Student: The target is the molybdopterin synthase sulfur carrier subunit from Novosphingobium.

Target sequence: MSASPLRIVIMPPFDKEFFGAERLSIDAGNLFELVEKLDAQAAGFARIAGARVHLAVDGVLETDWTRPLADASEVIVLPRVGGG

Starting minibinder sequence: SELAREVRELEAIIKVILDDVFGYVANLNRDGKFGSPGNHNEALRLLDELVADIQDIIEEVKDTGSSIADAFRKVFYKVWDFVDAVEAIVASN

Here is the predicted structure of the unmutated complex.
């Protein structure tokens, strides 16, 4: 359980393509929940997240989206380059 | 120190980004998309420039303590400029 919402930093091209913003503030317990909440703000994001997105939690890439984010402060939404 | 740790984390993620980029160029070459050794060599020259530009961004973070998020944004603008240039080479052959 996070004590405060996560700072979400959105990298190009997703800031323009999906969200219309470079930063968001979202409370989420794990990365699956975060992706679901991002999709609620921008339809279609969840569908491409697995193939087109890396997620970094407090500066470290996180591949296990079930891990609790209780102590996390920031998530950076990064594009995968050349992914298919 | 905190900055040193943040820089190591930035560098680790940049390695993943660059592995993606190297793979993209390698796949284009394997699939014959460059059409000539000359076009492939031009893409490799552009890739060398990209790597140098990204290294300059990392050094800026070390020197100024600028935010990791701002550094990544600069990196991705350089990456997308590179991808656009490579796609132009591919389209021209």
């Amino acid at each position: 359980m996070s004590a405060s919402p996560l700072r979400i930093v959105i990298m190009p091209p997703f800031d323009k393509e999906f969200f219309g913003a470079e930063r968001l503030s979202i409370d989420a317990g794990n990365l699956f929940e975060l992706v679901e909440k991002l999709d609620a703000q921008a339809a279609g994001f969840a569908r491409i997240a697995g193939a087109r997105v890396h997620l970094a939690v407090d500066g470290v890439l996180e591949t296990d989206w079930t891990r609790p984010l209780a102590d996390a402060s920031e998530v950076i939404v990064l594009p995968r380059v050349g992914g298919g | 120190s905190e900055l040193a740790r943040e820089v190591r984390e930035l560098e680790a993620i940049i390695k993943v980004i660059l592995d993606d980029v190297f793979g993209y160029v390698a796949n284009l070459n394997r699939d014959g998309k460059f059409g000539s050794p000359g076009n492939h060599n031009e893409a490799l020259r552009l890739l060398d420039e990209l790597v140098a530009d990204i290294q300059d961004i990392i050094e800026e973070v070390k020197d100024t303590g600028s935010s990791i998020a701002d550094a990544f944004r600069k990196v991705f603008y350089k990456v997308w400029d590179f991808v656009d240039a490579v796609e132009a080479i591919v389209a021209s052959n």

Tutor: Every structure and outcome here is computed, and none is measured.

Student: Is predicted binding preserved, improved or reduced after the binder substitutions Asp20→Trp and Phe76→Met?

Tutor: Greatly reduced from the start, in the prediction. Asp20 hydrogen-bonds to target His54 and the backbone of Val81, while Phe76 rests against target Met11, Leu78 and Pro79. The mutant has no reliable bound pose. Tryptophan probably cannot replace the carboxylate's bonds, but either substitution could be responsible.

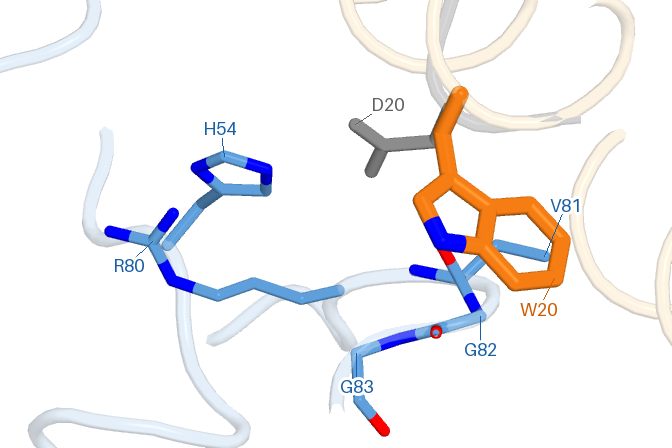
Asp20→Trp is overlaid on the earlier pose near target His54 and Val81, with the old side chain gray, the new one orange and target residues blue. Throughout, dashed lines are the polar contacts of just the one model drawn; a bond that most other predictions lack is treated as absent in the text.

Student: Is a Phe76→Glu mutant predicted to lose its grip on the target?

Tutor: Yes, its predicted grip loosens sharply, and it cannot be placed with confidence. The ring's partners, target Met11, Leu78 and Pro79, are nonpolar. Burying a charge among them probably strips away its water with nothing in return.

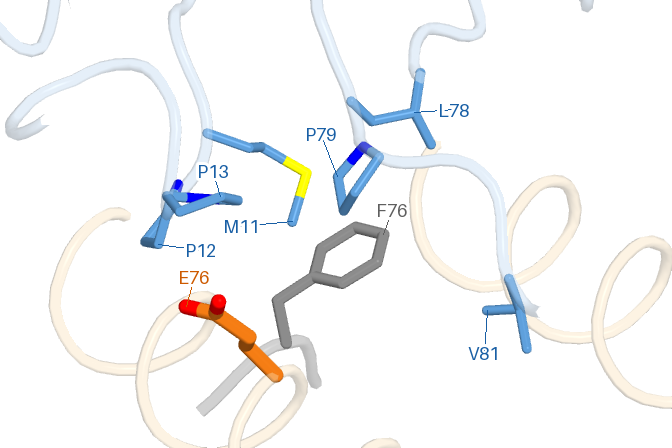
Phe76→Glu is shown beside target Met11, Leu78 and Pro79.

Student: Is the Tyr77→Arg mutant predicted to bind less well than the current lead?

Tutor: Yes, weaker binding is predicted. Tyr77 lies against target Pro12, whereas arginine finds no lasting contact. The cost may come from the new charge as much as from the missing ring.

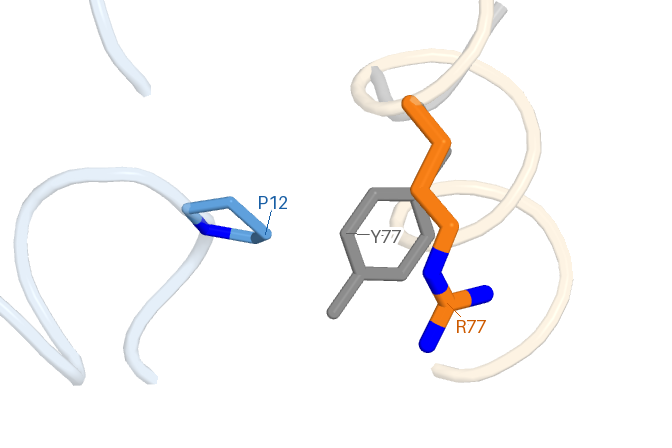
Tyr77→Arg is shown beside target Pro12.

Student: Sort the mutant with Val21→Met, Tyr24→Asn and Val83→Asp by its predicted outcome: stronger binder, weaker binder or no change.

Tutor: A much weaker binder, by prediction, with no dependable pose. In the current lead, Val21 contacts target Val81, Val83 grazes it, and Tyr24 covers target Gly82. Polar replacements may spoil the nonpolar cover over this loop, though the individual effects cannot be separated.

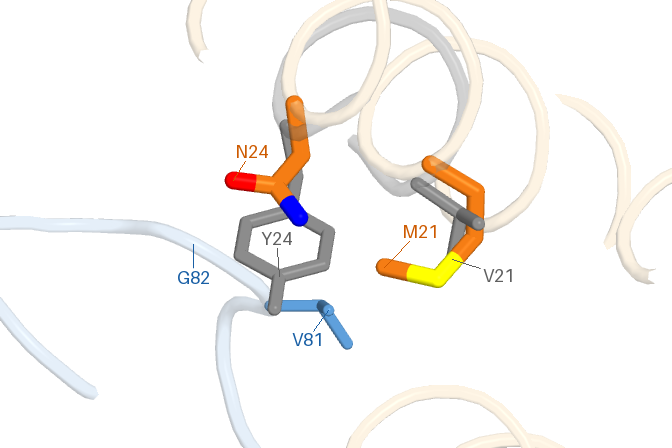
Tyr24→Asn and Val21→Met are overlaid on the earlier pose near target Val81 and Gly82.

Student: How does Phe76→Ile with Val79→Leu compare with the current lead in computed affinity?

Tutor: It is predicted to fall far short. The binder's Ile76 keeps target Met11 and Pro79 and adds Pro12, but loses Leu78. Leu79 meets target Val81 as valine does, and binder Tyr24 now reaches it too. A branched side chain may fill the ring's space poorly, although Leu79 could share the blame.

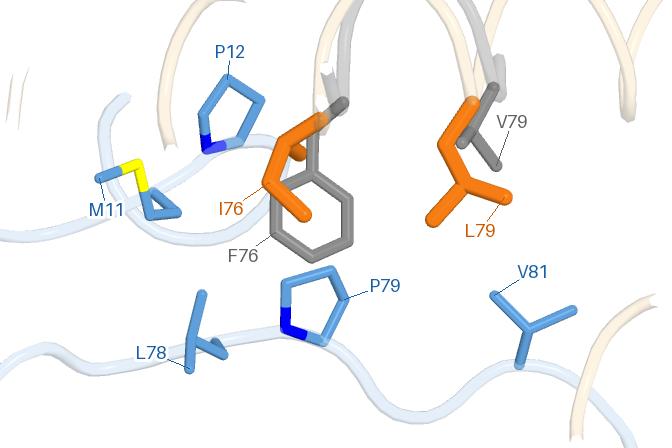
Phe76→Ile and Val79→Leu are shown with target Met11, Pro12, Leu78, Pro79 and Val81.

Student: How should Val16→Met with Asp20→Glu rank against the current lead?

Tutor: Far above it in predicted binding, so this mutant replaces the starting design as the current lead. The partners stay the same: Met16 lies against target His54 and Leu61, and Glu20 hydrogen-bonds to target His54 and the Val81 backbone. The contacts therefore do not explain the gain. Glutamate's extra methylene might allow better bond geometry, but neither substitution is isolated.

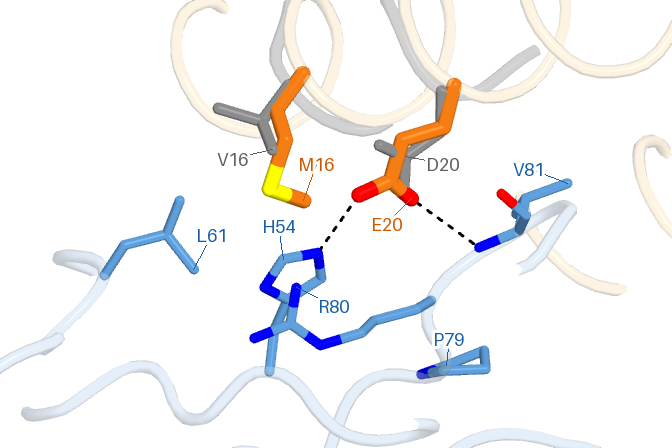
Asp20→Glu and Val16→Met are shown with target His54, Leu61 and Val81.

Student: Is modelled binding preserved, improved or reduced when this lead takes Phe76→Ile alone?

Tutor: Predicted binding is greatly reduced. The ring's packing around target Met11 and Leu78 gives way to an uncertain pose. Being hydrophobic is apparently not enough here: isoleucine branches near the backbone and lacks phenylalanine's reach and flat face.

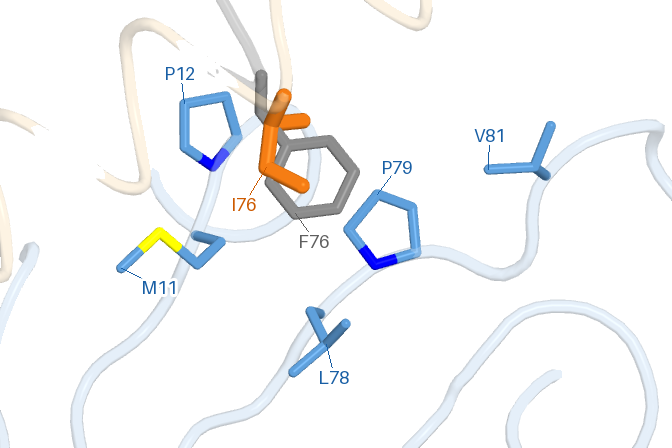
Phe76→Ile is shown among target Met11, Pro12, Leu78 and Pro79.

Student: Would a mutant with Glu9→Lys, Met16→Val and Asn93→Gln be expected to lose grip?

Tutor: No, its modelled grip tightens, and it becomes the current lead. Glu9 only leans on target Gly59 and Val60, whereas Lys9 keeps Gly59 and hydrogen-bonds to the backbone of target Asp58. That bond, with a positive charge near an acidic residue, plausibly helps. Val16 keeps target Leu61 but loses His54, and position 93 has no stable contact either way. Improving without Met16 also hints that Glu20 underlies the earlier gain.

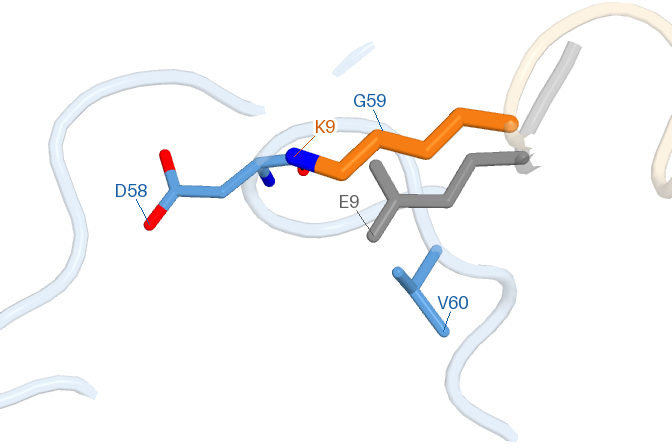
Glu9→Lys is shown beside target Asp58, Gly59 and Val60.

Student: Is a mutant with only Phe76→Met predicted to bind less well?

Tutor: Yes, weaker binding is predicted. Methionine retains target Pro12, Leu78 and Pro79 but loses the ring's contact with Met11. Its long, flexible chain seems only a partial substitute for the aromatic surface.

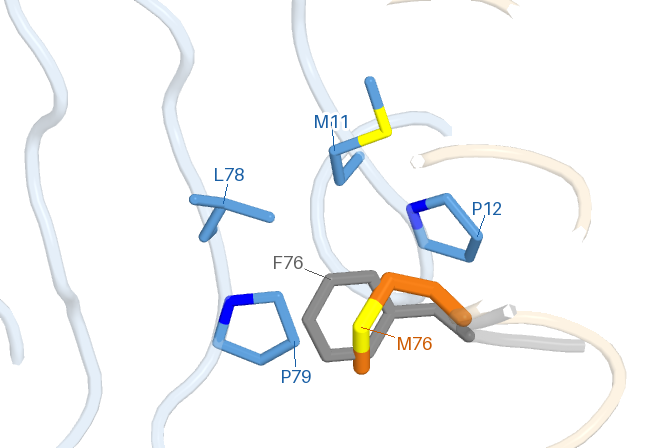
Phe76→Met is shown among target Met11, Pro12, Leu78 and Pro79.

Student: Which predicted bin takes Glu20→Phe, Phe76→Tyr and Tyr77→Trp together: stronger, weaker or no change?

Tutor: Weaker, by a wide predicted margin, and without a trustworthy pose. Phenylalanine cannot make Glu20's hydrogen bonds to target His54 and Val81. Tyr76 brings a hydroxyl to a nonpolar patch, and Trp77 adds bulk near target Pro12. Any of these could contribute.

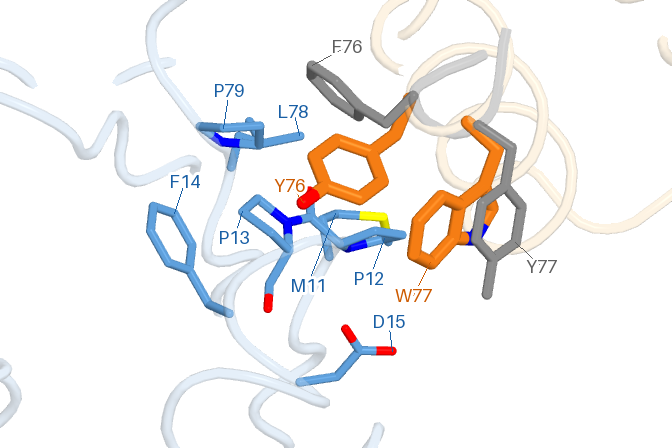
Phe76→Tyr and Tyr77→Trp are overlaid on the earlier pose near target Met11, Pro12, Leu78 and Pro79.

Student: How does Val83→Ile compare with the current lead in modelled affinity?

Tutor: It matches closely in the prediction and is not carried forward. Both side chains only brush target Val81, so an extra carbon at this edge probably buries little more surface.

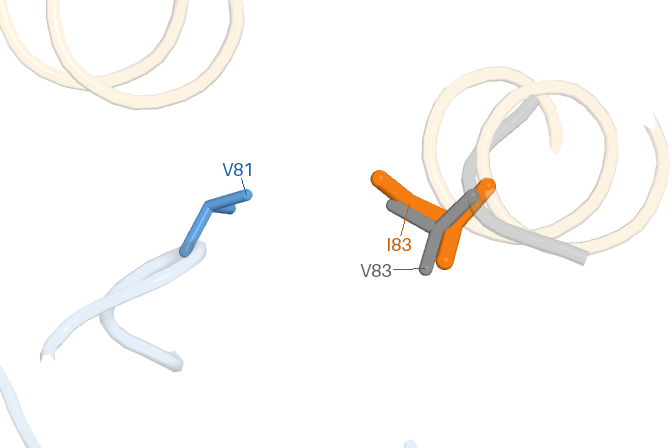
Val83→Ile is shown beside target Val81.

Student: Where should Lys9→Ser with Glu20→Ala rank?

Tutor: Far below the current lead in computed binding, with no settled pose. Serine is probably too short to reach the target's Asp58 backbone, and alanine has no group to bond with target His54 or Val81. Both polar anchors change at once, so their shares are unknown.

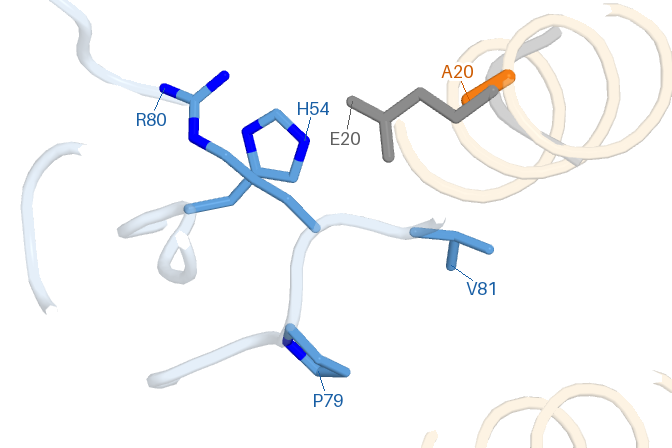
Glu20→Ala is overlaid on the earlier pose near target His54, Arg80 and Val81.

Student: Is predicted binding preserved, improved or reduced following Glu20→Asp and Val21→Ala?

Tutor: Heavily reduced, as modelled. Asp20 still touches target Val81 but loses the hydrogen bonds and the packing against target His54 and Arg80. Ala21 hardly reaches Val81. Aspartate does form those bonds in the starting design, so its shorter reach may matter more once the neighbouring valine shrinks.

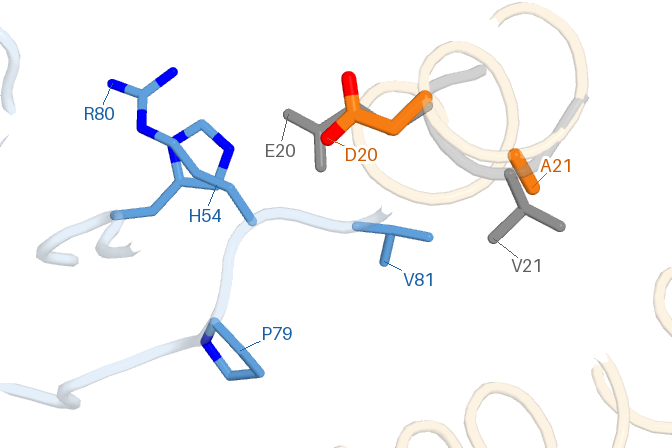
Glu20→Asp and Val21→Ala are shown with target His54, Arg80 and Val81.

Student: Would Lys9→Arg, Asn41→Lys and Val79→Ile together loosen the modelled grip?

Tutor: No, the predicted grip stays about the same, and the current lead stands. Arg9 preserves the bond to the target's Asp58 backbone and touches Val60 as well as Gly59, suggesting that either long, positive donor serves. Position 41 has no regular partner before or after. Ile79 has less contact with target Val81 than valine does, while binder Arg73 picks up target Met11.

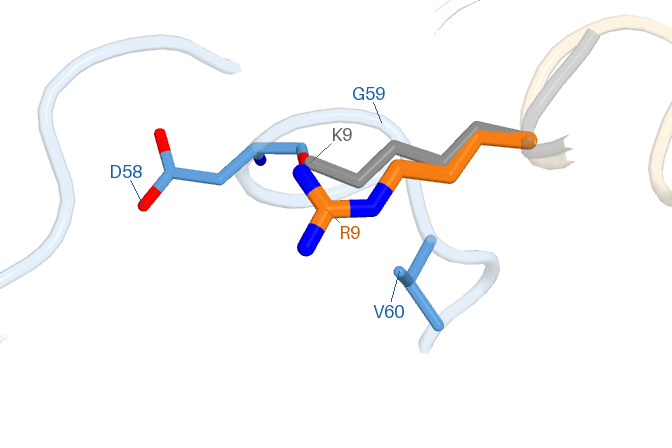
Lys9→Arg is shown beside target Asp58, Gly59 and Val60.

Student: Is weaker binding predicted for Glu20→Leu with Arg73→Lys?

Tutor: Yes, much weaker binding is predicted, and the pose is unresolved. Leucine cannot form Glu20's hydrogen bonds. Arg73 makes salt bridges with target Asp15 and Glu22 and bonds to the Ile10 backbone. Lysine keeps the charge but may not span these partners as the broad guanidinium group does. Either loss could dominate.

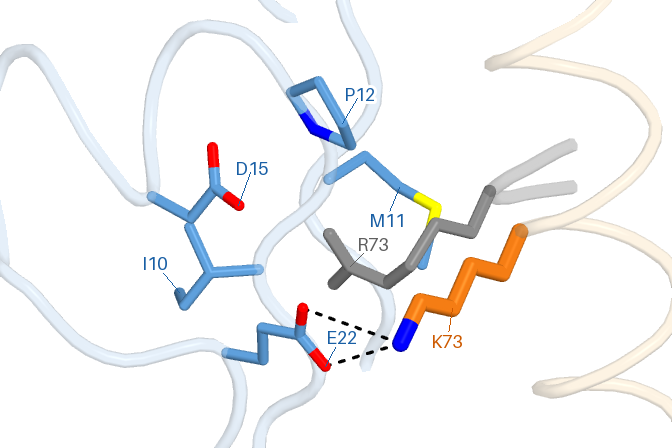
Arg73→Lys is shown with target Ile10, Asp15 and Glu22.

Student: Sort Phe72→Leu by its computed outcome: stronger binder, weaker binder or no change.

Tutor: A stronger binder in the prediction, and it becomes the current lead. Leu72 keeps target Met11 and Ile76 while giving up Leu78. Elsewhere, binder Ile13 gains target Gly59, and Arg73 gains target Met11. The smaller side chain may let the helices settle more snugly.

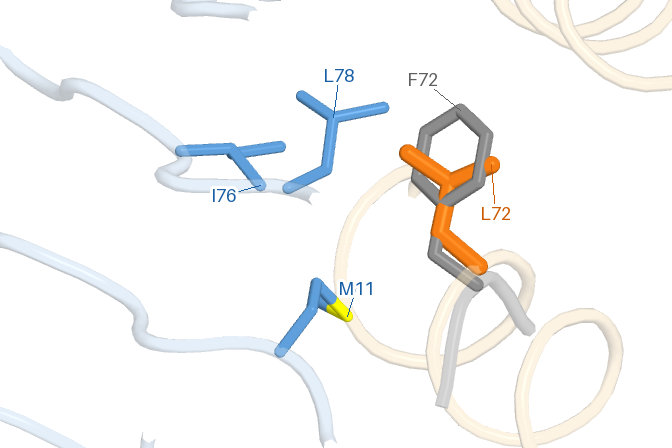
Phe72→Leu is shown among target Met11, Ile76 and Leu78.

Student: How does the mutant with Ala12→Gly, Gly23→Gln and Tyr77→Asn compare in computed affinity?

Tutor: Its predicted affinity is close to that of the current lead, which stays. Positions 12 and 23 make no persistent target contact in either form, and Asn77 only skims target Pro12, where tyrosine packs against it.

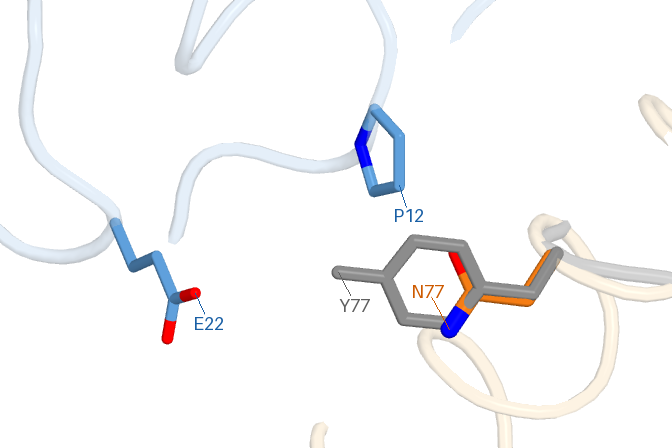
Tyr77→Asn is shown with target Pro12 and Glu22.

Student: How should Tyr77→Asn alone be ranked?

Tutor: Level with the current lead in predicted binding, and it is not kept. Contact with target Pro12 again fades, now with no other substitution to compensate. The ring seems dispensable in this design, so arginine's earlier penalty may reflect its charge or length.

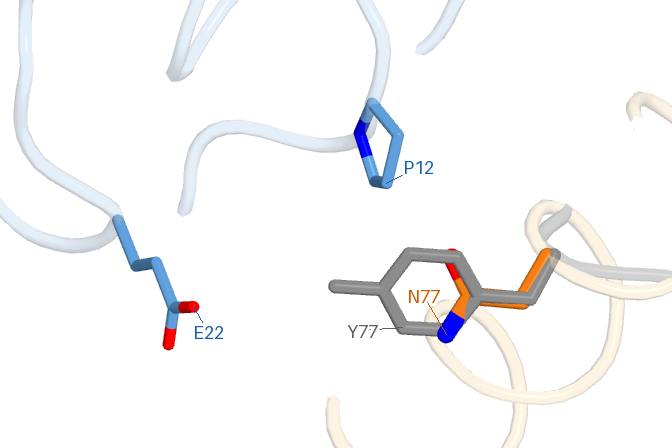
The lone Tyr77→Asn substitution is shown with target Pro12 and Glu22.

Student: Is modelled binding preserved, improved or reduced following Glu20→Met, Arg73→Val and Tyr77→Leu?

Tutor: Reduced, according to the prediction. Much of the packing survives: Met20 meets target His54, Arg80 and Val81, Val73 meets target Met11 and Pro12, and Leu77 also meets Pro12. However, the hydrogen bonds of Glu20 and Arg73 disappear, along with the latter's salt bridges. Binder Ile13 also loses target Leu61, and Trp80 its packing against Pro12. Nonpolar contact apparently cannot fully replace the polar links.

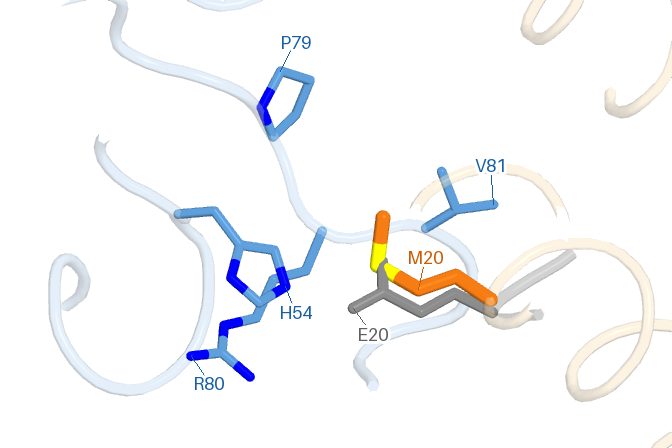
Glu20→Met is shown with target His54, Arg80 and Val81.

Student: Which design is best overall?

Tutor: The current lead, which carries Glu9→Lys, Asp20→Glu, Phe72→Leu and Asn93→Gln, with position 16 back to valine. It is predicted to bind far better than the start, through a confidently modelled interface.

Final sequence: SELAREVRKLEAIIKVILDEVFGYVANLNRDGKFGSPGNHNEALRLLDELVADIQDIIEEVKDTGSSIADALRKVFYKVWDFVDAVEAIVASQ

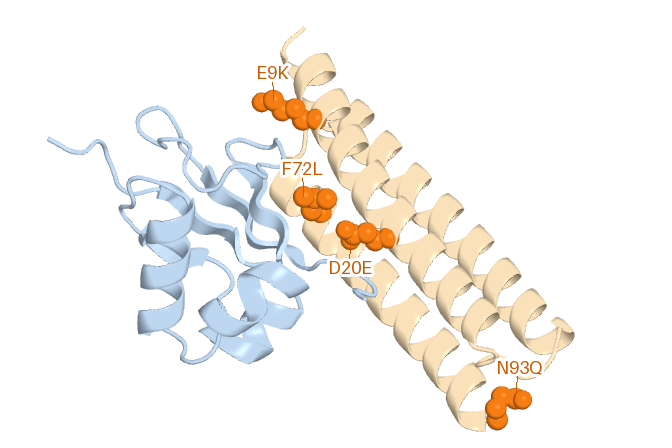
The final complex shows the target in pale blue and the binder in pale orange, with side chains that differ from the start as orange spheres.

Student: What does this target want from a binder?

Tutor: The predictions favor a nonpolar centre with polar anchors around it. On the binder's first helix, they favor lysine or arginine at 9 for the target's Asp58 backbone, and glutamate at 20 for target His54 and the Val81 backbone, though both preferences rest on combined substitutions. Binder Ile13 and Val16 cover target Leu61, while Val21, Tyr24 and the third helix's Val79 surround target Val81 and Gly82.

On the third helix, they favor phenylalanine at 76 and the smaller leucine at 72, both against the patch around target Met11. Arginine at 73 appears suited to target Asp15 and Glu22. Binder Trp80 bonds to the target's Pro12 backbone, but is never varied. Position 83 tolerates isoleucine, and 77 tolerates asparagine.

The predictions argue against glutamate, isoleucine or methionine at 76 and arginine at 77. They also disfavor combinations that strip the hydrogen bonds from 20 and 73 or disturb the nonpolar cover over target Val81.